# A nanobody and a cofactor biosynthesis protein, replacement by replacement

Our target was the dinitrogenase iron-molybdenum cofactor biosynthesis protein from Candidatus Woesearchaeota, possibly just one domain of it.

The target sequence: MKVVVSAKSNDIKSEVDPRFGRCRYFIIAHIENKVITSIEIIENTAKELEHGAGTKAAEIVAETGAKVLITGRLGPNAIEALSHFGIQAYSATCDINSAIKDFIDEKLKRI

The starting nanobody, numbered sequentially like the target: QVQLQESGGGLVQAGGSLRLSCAASGRTSSLSQMAWFRQTPGKEREFVAAIIFTFDEELYADSVKGRLTISRGNAKNTVSLQMNVLKPDDTAVYYCAARDSRGDGEYKYWGQGTQVTVSS

Backbone model:
């Protein structure tokens, strides 16, 4: 299973960035048997846009093939774009490792 | 093609230490991550630890955190697994695995494995 997290830094030990469209990085975690087995980190190029950052960020997440996103807040355009790509969003306000564990344990709230 | 060769396995008493090594050869320039897995007879292969080369990040299974340490070896494209305070439950065949940056997170390259046996 592939999960994308909006991140404040390029480190899995950092915090979830509550800003989806303006986060600096997306961390892509691969989960098997409730364990993170590998990660990938990409820079979020949507953060530089004057307009449409949320929609562009949703496209970037969709290109990863992930169907799960962990972030903090979503605007209406980002919600609509993520829904179009069939991506389910969840809210977290903690470090990324804890957020992923909470998702695996079904403790995160859907957005 | 990438080939992986493990070394350093053996028999050790409980509480003891071992250091495993894995060397990658062949077309290694695209490798982004190397990992250790282990398997006991009758069980599924279990993730142990990984190192992500591009970010110098390490991942650990909860069961080994604090006792096992993955690190880069002295030679290029070599990783080590330092195994301390070994327990009989750590007895397994340890496999080195690697993946490149392209793909869906699957480890594509696997070594033949090295046996670690921890006696009580």
């Amino acid at each position: 299973m592939k999960v994308v997290v909006s991140a404040k830094s390029n480190d899995i030990k950092s915090e979830v960035d509550p800003r989806f469209g303006r986060c600096r990085y997306f961390i892509i975690a691969h989960i098997e048997n409730k364990v993170i087995t590998s990660i990938e980190i990409i820079e979020n190029t949507a953060k530089e846009l004057e307009h449409g950052a949320g929609t562009k960020a949703a496209e970037i997440v969709a290109e990863t093939g992930a169907k799960v996103l962990i972030t903090g807040r979503l605007g209406p355009n980002a919600i609509e774009a993520l829904s179009h790509f069939g991506i389910q969003a969840y809210s977290a306000t903690c470090d990324i490792n804890s957020a992923i564990k909470d998702f695996i344990d079904e403790k995160l709230k859907r957005i | 093609q990438v080939q992986l060769q493990e070394s350093g396995g053996g028999l050790v008493q409980a509480g003891g230490s071992l250091r495993l090594s894995c060397a990658a050869s062949g077309r290694t320039s695209s490798l982004s991550q190397m990992a250790w897995f282990r398997q006991t007879p009758g069980k599924e292969r279990e993730f142990v630890a990984a190192i992500i080369f591009t970010f110098d990040e390490e991942l650990y299974a909860d069961s080994v955190k604090g006792r096992l340490t993955i690190s880069r070896g002295n030679a290029k494209n070599t990783v080590s697994l330092q195994m301390n305070v070994l327990k009989p439950d750590d007895t397994a065949v340890y496999y080195c695995a690697a993946r490149d940056s392209r793909g869906d997170g699957e480890y594509k390259y696997w070594g033949q494995g090295t046996q670690v046996t921890v006696s009580s």

Every structure and binding outcome here was computed, and none was measured.

## 1. Position 52

We began with I to Y at position 52, in the binder's CDR2, which was expected to weaken the complex. I52 had rested against the target's I39, a natural pairing of hydrophobic side chains. With tyrosine, no reliable pose emerged. Perhaps the ring was too bulky there. The starting design remained our reference, the best so far.

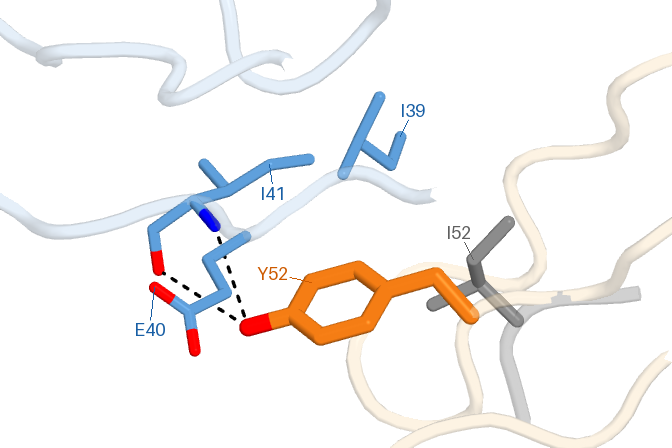
I to Y at position 52 near target I39, E40 and I41, with the old side chain gray, the new one orange and the target's residues blue. In every panel, a dashed line is a polar contact in that particular model; the description keeps to bonds found in a majority of the models.

## 2. Position 33

With Q to K at position 33, in CDR1, predicted binding went down. Q33 had touched target S38 and hydrogen-bonded to the backbone of I39. Lysine trades a neutral amide for a positive charge, possibly awkward against that strand, but the candidate's placement was too uncertain to tell.

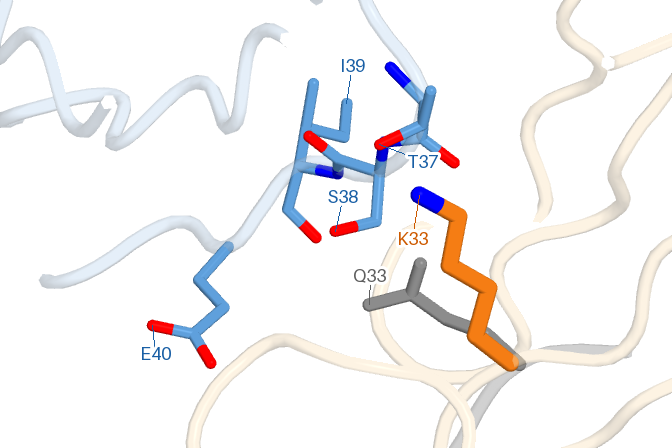
Q to K at position 33, overlaid on the earlier pose beside target T37 to E40.

## 3. Position 107

Here was the call for Y to H at position 107, in CDR3: computed binding was down. Y107 had made a hydrogen bond to the backbone of target T37. Histidine is shorter and may not have reached that far, though we had no dependable pose to check.

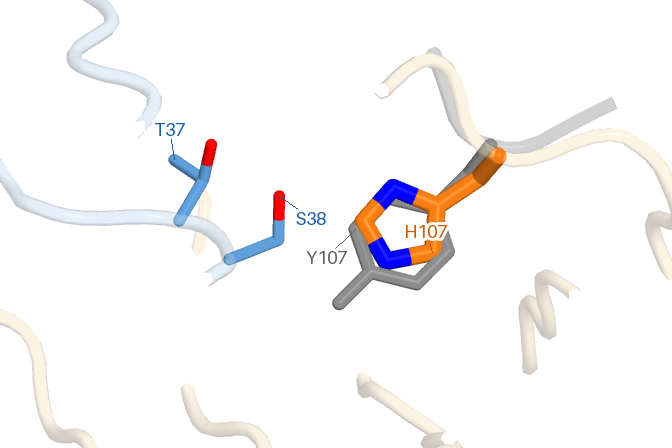
Y to H at position 107, with target T37 and S38.

## 4. Position 55

Given F to L at position 55, in CDR2, the binder was predicted to bind about as well as before. F55 had lain against target N10 and I41, whereas leucine lay against I39 and I41. One contact seemingly made up for another, and we kept the reference.

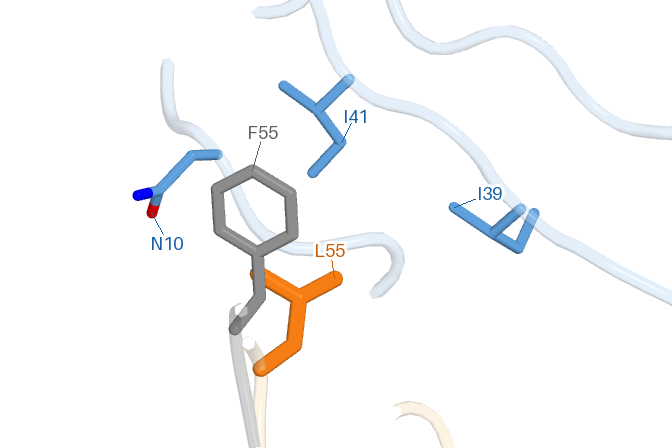
F to L at position 55, with target N10, I39 and I41.

## 5. Positions 99, 103 and 105

R to H at position 99, G to S at position 103 and G to Q at position 105, compared with the reference, were predicted to reduce affinity. In this CDR3 stretch, R99 had formed a salt bridge with target E40. G103 had only grazed E40, and G105 the target's H30 and S38. The candidate could not be placed reliably, and no single replacement could be blamed.

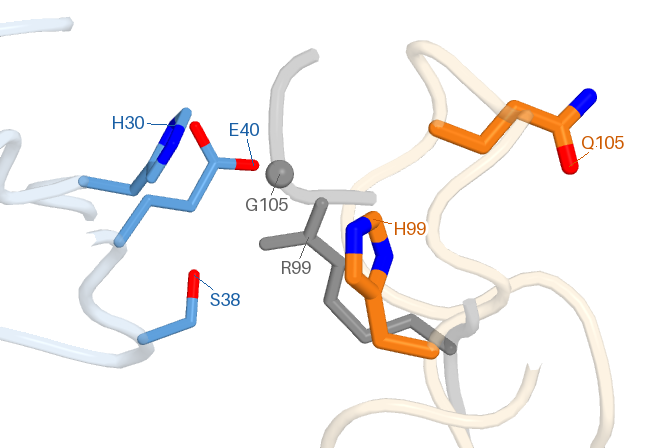
R to H at position 99 and G to Q at position 105, overlaid on the earlier pose near target H30, S38 and E40.

## 6. Positions 57, 99 and 107

E to L at position 57, R to K at position 99 and Y to H at position 107 were together expected to weaken the complex. Leucine removed a negative charge near target D11, and lysine kept a positive one for target E40. Both sound reasonable, yet no convincing pose came back. The histidine had already fared poorly alone, so we learned little about the other two.

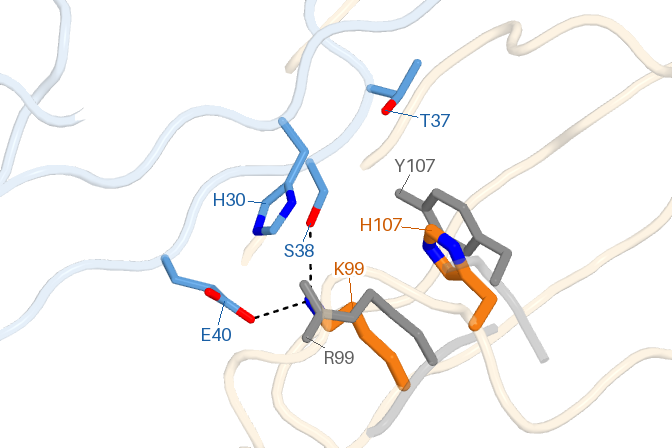
R to K at position 99 and Y to H at position 107, with target H30, T37, S38 and E40.

## 7. Position 50

For A to S at position 50, in CDR2, modelled binding fell. A50 had just brushed target T37, and with serine the pose became uncertain. A hydroxyl without a partner can be costly, but so faint a contact did not really explain the result.

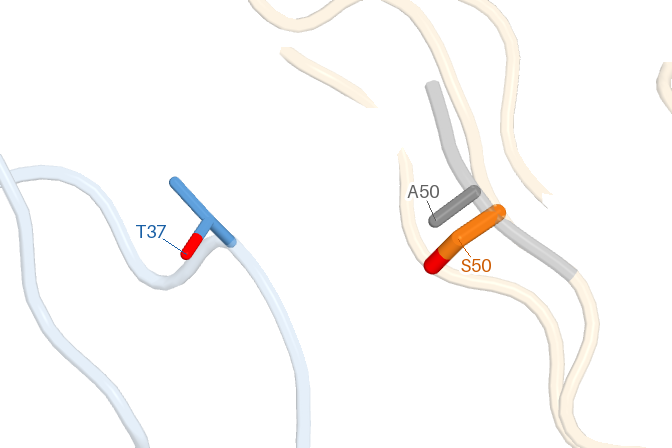
A to S at position 50, beside target T37.

## 8. Position 57

The call for E to L at position 57, now on its own, was that predicted binding dropped. The binder's E57 had sat close to target D11, acid beside acid. Leucine removed that repulsion, but gave no trustworthy pose. Its side chain cannot hydrogen-bond, and perhaps that suited this polar loop poorly.

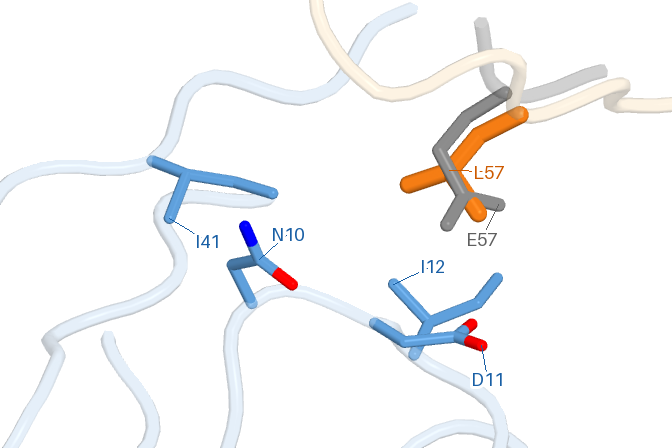
E to L at position 57, with target N10, D11, I12 and I41.

## 9. Positions 52, 99 and 101

Given I to S at position 52, R to Q at position 99 and S to N at position 101, the binder was predicted to bind worse. These replacements removed the hydrophobic partner of target I39 and the charge facing target E40, and altered a residue that scarcely met E40. With no settled pose, we could not separate their effects. The starting design was still the reference.

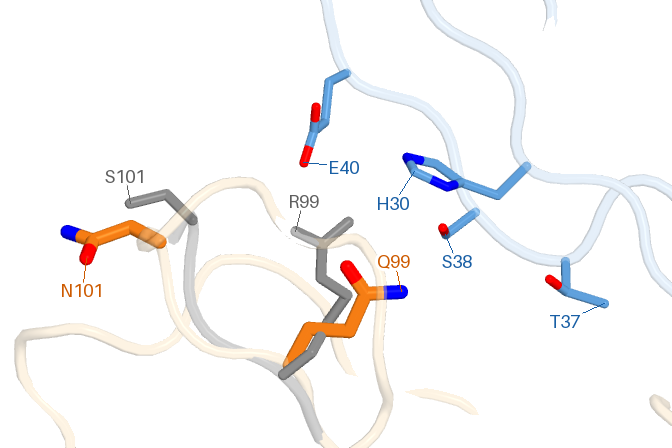
R to Q at position 99 and S to N at position 101, overlaid on the earlier pose near target H30, T37, S38 and E40.

## 10. Position 99

R to Q at position 99 alone, compared with the reference, was predicted to enhance affinity greatly. The salt bridge to target E40 gave way to a hydrogen bond from Q99 to target S38. The binder's Q33 also gained a hydrogen bond to S38, while its D104 formed a salt bridge with target K2 and a backbone hydrogen bond to E40.

So a salt bridge need not be the best use of a position. The shorter, neutral glutamine may have let CDR3 settle more comfortably. This also suggested that the previous candidate's trouble lay in its other replacements. We had a new reference.

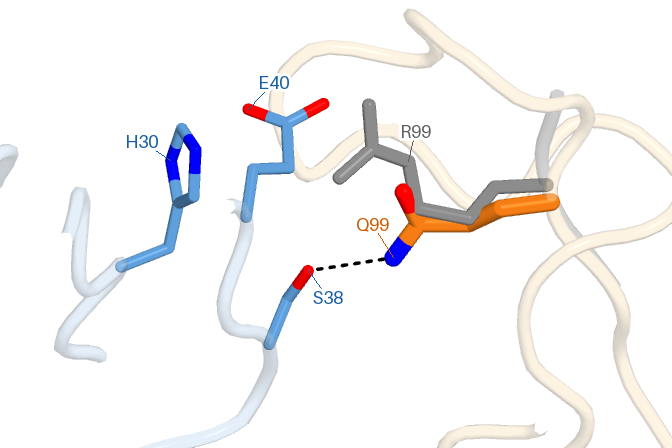
R to Q at position 99, with target H30, S38 and E40.

## 11. Positions 33, 101 and 103

Q to N at position 33, S to G at position 101 and G to Y at position 103 were expected to strengthen the complex. N33 lost glutamine's hydrogen bonds and only skimmed target S38 and I39, while G101 lightly touched target E40. Where glycine had hardly made contact, Y103 packed against target E40 and the helix residues E63 and T64, and its backbone hydrogen-bonded to K2 and E40.

Elsewhere, the binder's E57 gained packing on I39 and its Y107 on T37, while its D104 lost the bonds to K2 and E40 and its L59 left I36. The broad tyrosine ring was a tempting explanation, but no replacement was isolated. All three went into the new reference.

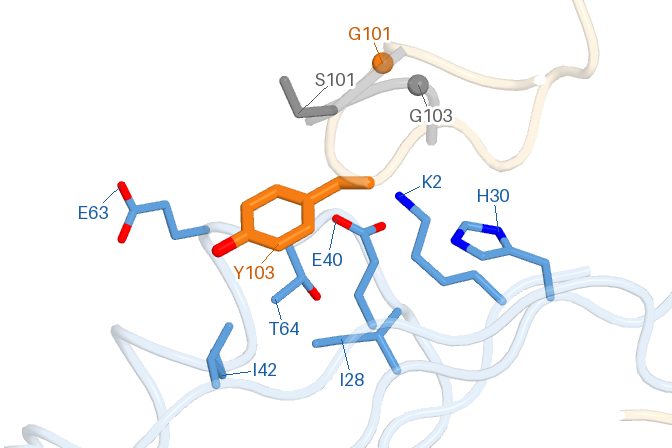
G to Y at position 103 and S to G at position 101, with the old binder overlaid on the new pose near target K2, E40, E63 and T64.

## 12. Positions 33, 59 and 103

With N to Q at position 33, L to F at position 59 and Y to Q at position 103, predicted binding went down sharply. Q33 recovered its hydrogen bond to the backbone of target I39, and F59 spread along target I36 to I39. But Q103 kept only E40, losing K2 and the helix, and the binder's E57 shifted from target D11 and I39 to K13. Losing the ring at 103 may have outweighed the gains, though F59 could equally have crowded the interface.

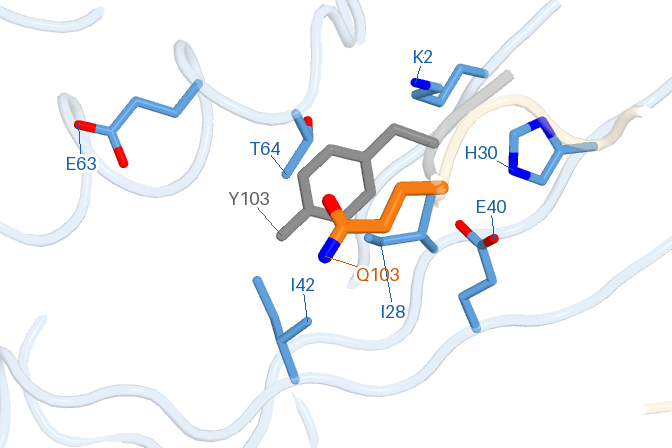
Y to Q at position 103, with target K2, E40, E63 and T64.

## 13. Positions 33, 103 and 107

The call for N to R at position 33, Y to F at position 103 and Y to F at position 107 was that computed binding was far down. No credible pose remained. Arginine put a long, charged side chain near target S38 and I39. Both tyrosines lost their hydroxyls, including the one that had probably bonded Y107 to the backbone of target T37. Any of these could have mattered.

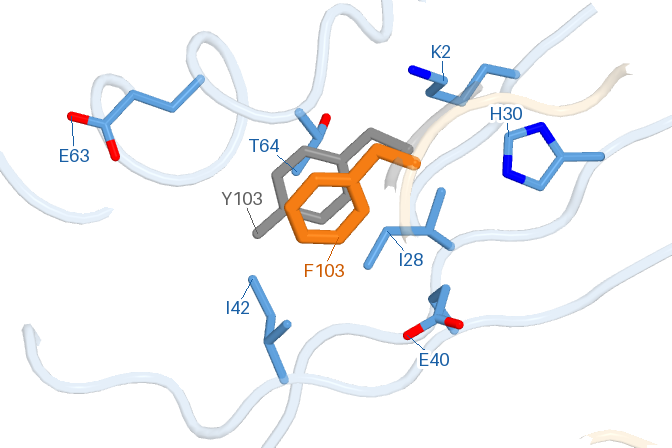
Y to F at position 103, with target K2, E40, E63 and T64.

## 14. Positions 55, 103 and 105

Given F to V at position 55, Y to T at position 103 and G to T at position 105, the binder was predicted to bind much worse. Its position on the target became unclear. Smaller side chains replaced the rings that had covered target N10 and I41 and reached E63 and T64, while T105 added bulk near target H30 and S38. Lost packing and crowding were both plausible.

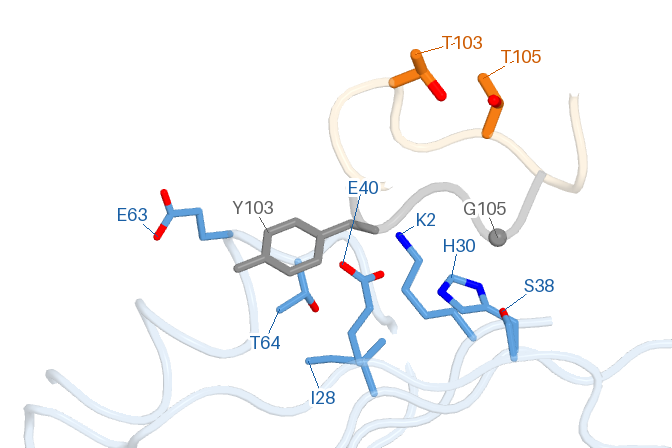
Y to T at position 103 and G to T at position 105, overlaid on the earlier pose near target H30, S38, E40, E63 and T64.

## 15. Position 99

Q to K at position 99, compared with the reference, was predicted to reduce affinity substantially. K99 touched target S38 without glutamine's hydrogen bond, and made no salt bridge to E40. The binder's Y103 gained packing on target I28 and I42 but lost its backbone bond to E40, and other contacts shifted too. As with arginine, a positive charge seemed less suitable here than a neutral amide.

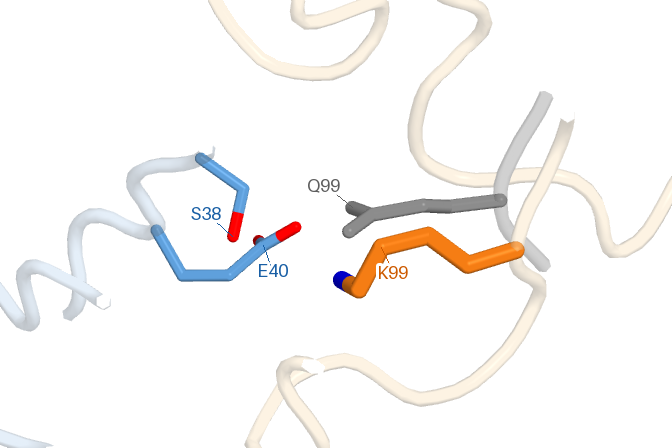
Q to K at position 99, with target S38 and E40.

## 16. Position 107

Y to K at position 107 was expected to weaken the complex severely. Y107 had both leaned on target T37 and hydrogen-bonded to its backbone, and lysine yielded no reliable pose. Together with the histidine result, this suggested that the site favored tyrosine's combination of ring and reach.

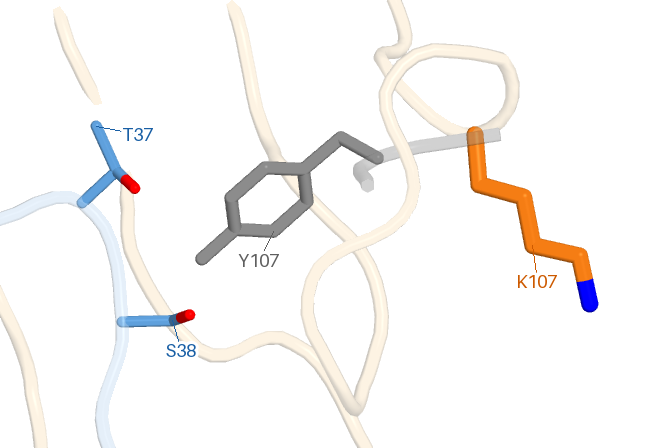
Y to K at position 107, with target T37 and S38.

## 17. Position 57

With E to N at position 57, predicted binding went up. N57 kept glutamate's packing on target D11 and I39, shed the like charge, and hydrogen-bonded to the backbone of target N10 and I12. The binder's L59 also gained contact with target I12 and I36.

Remember that leucine had removed the charge too, in an earlier design. The difference was probably that asparagine could also bond to the loop's backbone. This candidate became the reference.

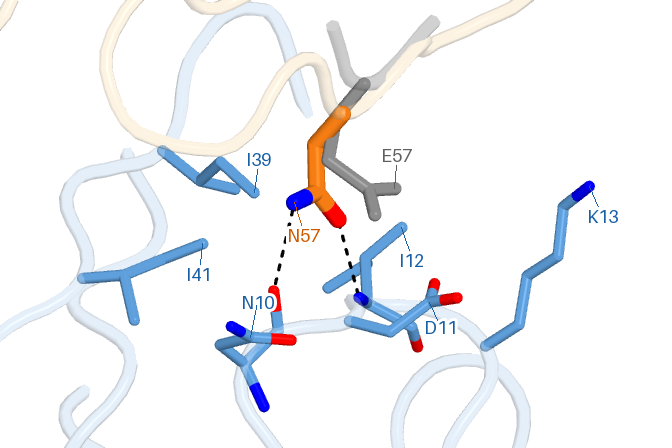
E to N at position 57, with target N10, D11, I12 and I39.

## 18. Position 55

The call for F to I at position 55 was a steep fall in predicted binding. I55 still met target N10 and I41, but the binder's N57 lost its bond to N10 and its packing on D11 and I39. New contacts from the binder's Y103 to I28 and I42, and from its G105 to H30, evidently did not compensate. Leucine had been tolerated in the starting design, so isoleucine's branching close to the backbone may have disturbed CDR2. We kept the reference.

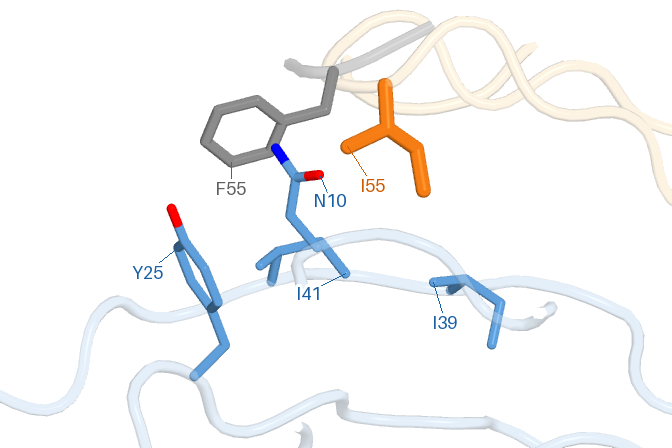
F to I at position 55, with target N10, I39 and I41.

## What this target wanted

The best design was candidate 17, predicted to bind far better than the start, with a confidently modelled interface. It carried Q to N at position 33, E to N at position 57, R to Q at position 99, S to G at position 101 and G to Y at position 103.

Its sequence: QVQLQESGGGLVQAGGSLRLSCAASGRTSSLSNMAWFRQTPGKEREFVAAIIFTFDNELYADSVKGRLTISRGNAKNTVSLQMNVLKPDDTAVYYCAAQDGRYDGEYKYWGQGTQVTVSS

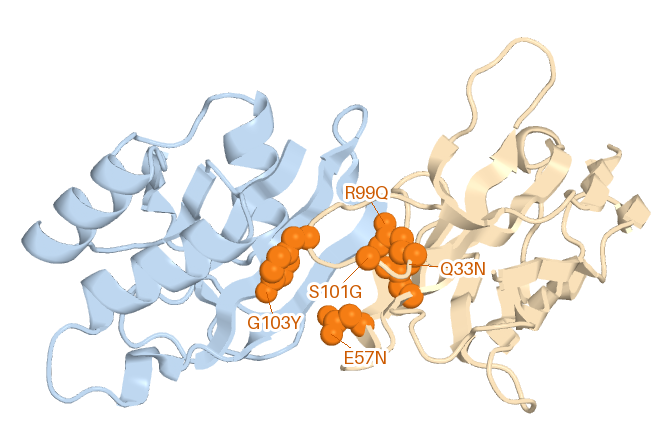
The whole final complex, with the target pale blue, the binder pale orange and the side chains that differ from the start as orange spheres.

The predictions favored hydrophobic cover along the target's strand from V35 to I41. The binder supplied it with framework F47 on V35 and T37, I52 on I39, L59 on I36, S38 and I39, and F55 on I41.

They also favored neutral amides at binder positions 57 and 99, bonding to the backbone of the target's N10 to I12 loop and to its S38. Tyrosine was preferred at 107, against target T37. Y103 spanned target E40, E63 and T64, although it was never tested alone.

What the predictions advised against was an acid or leucine at binder position 57, a positive charge at 33 or 99, histidine or lysine at 107, serine at 50, tyrosine at 52 and isoleucine at 55. Overall, they favored close packing and well-placed neutral hydrogen bonds over simply matching the target's charges.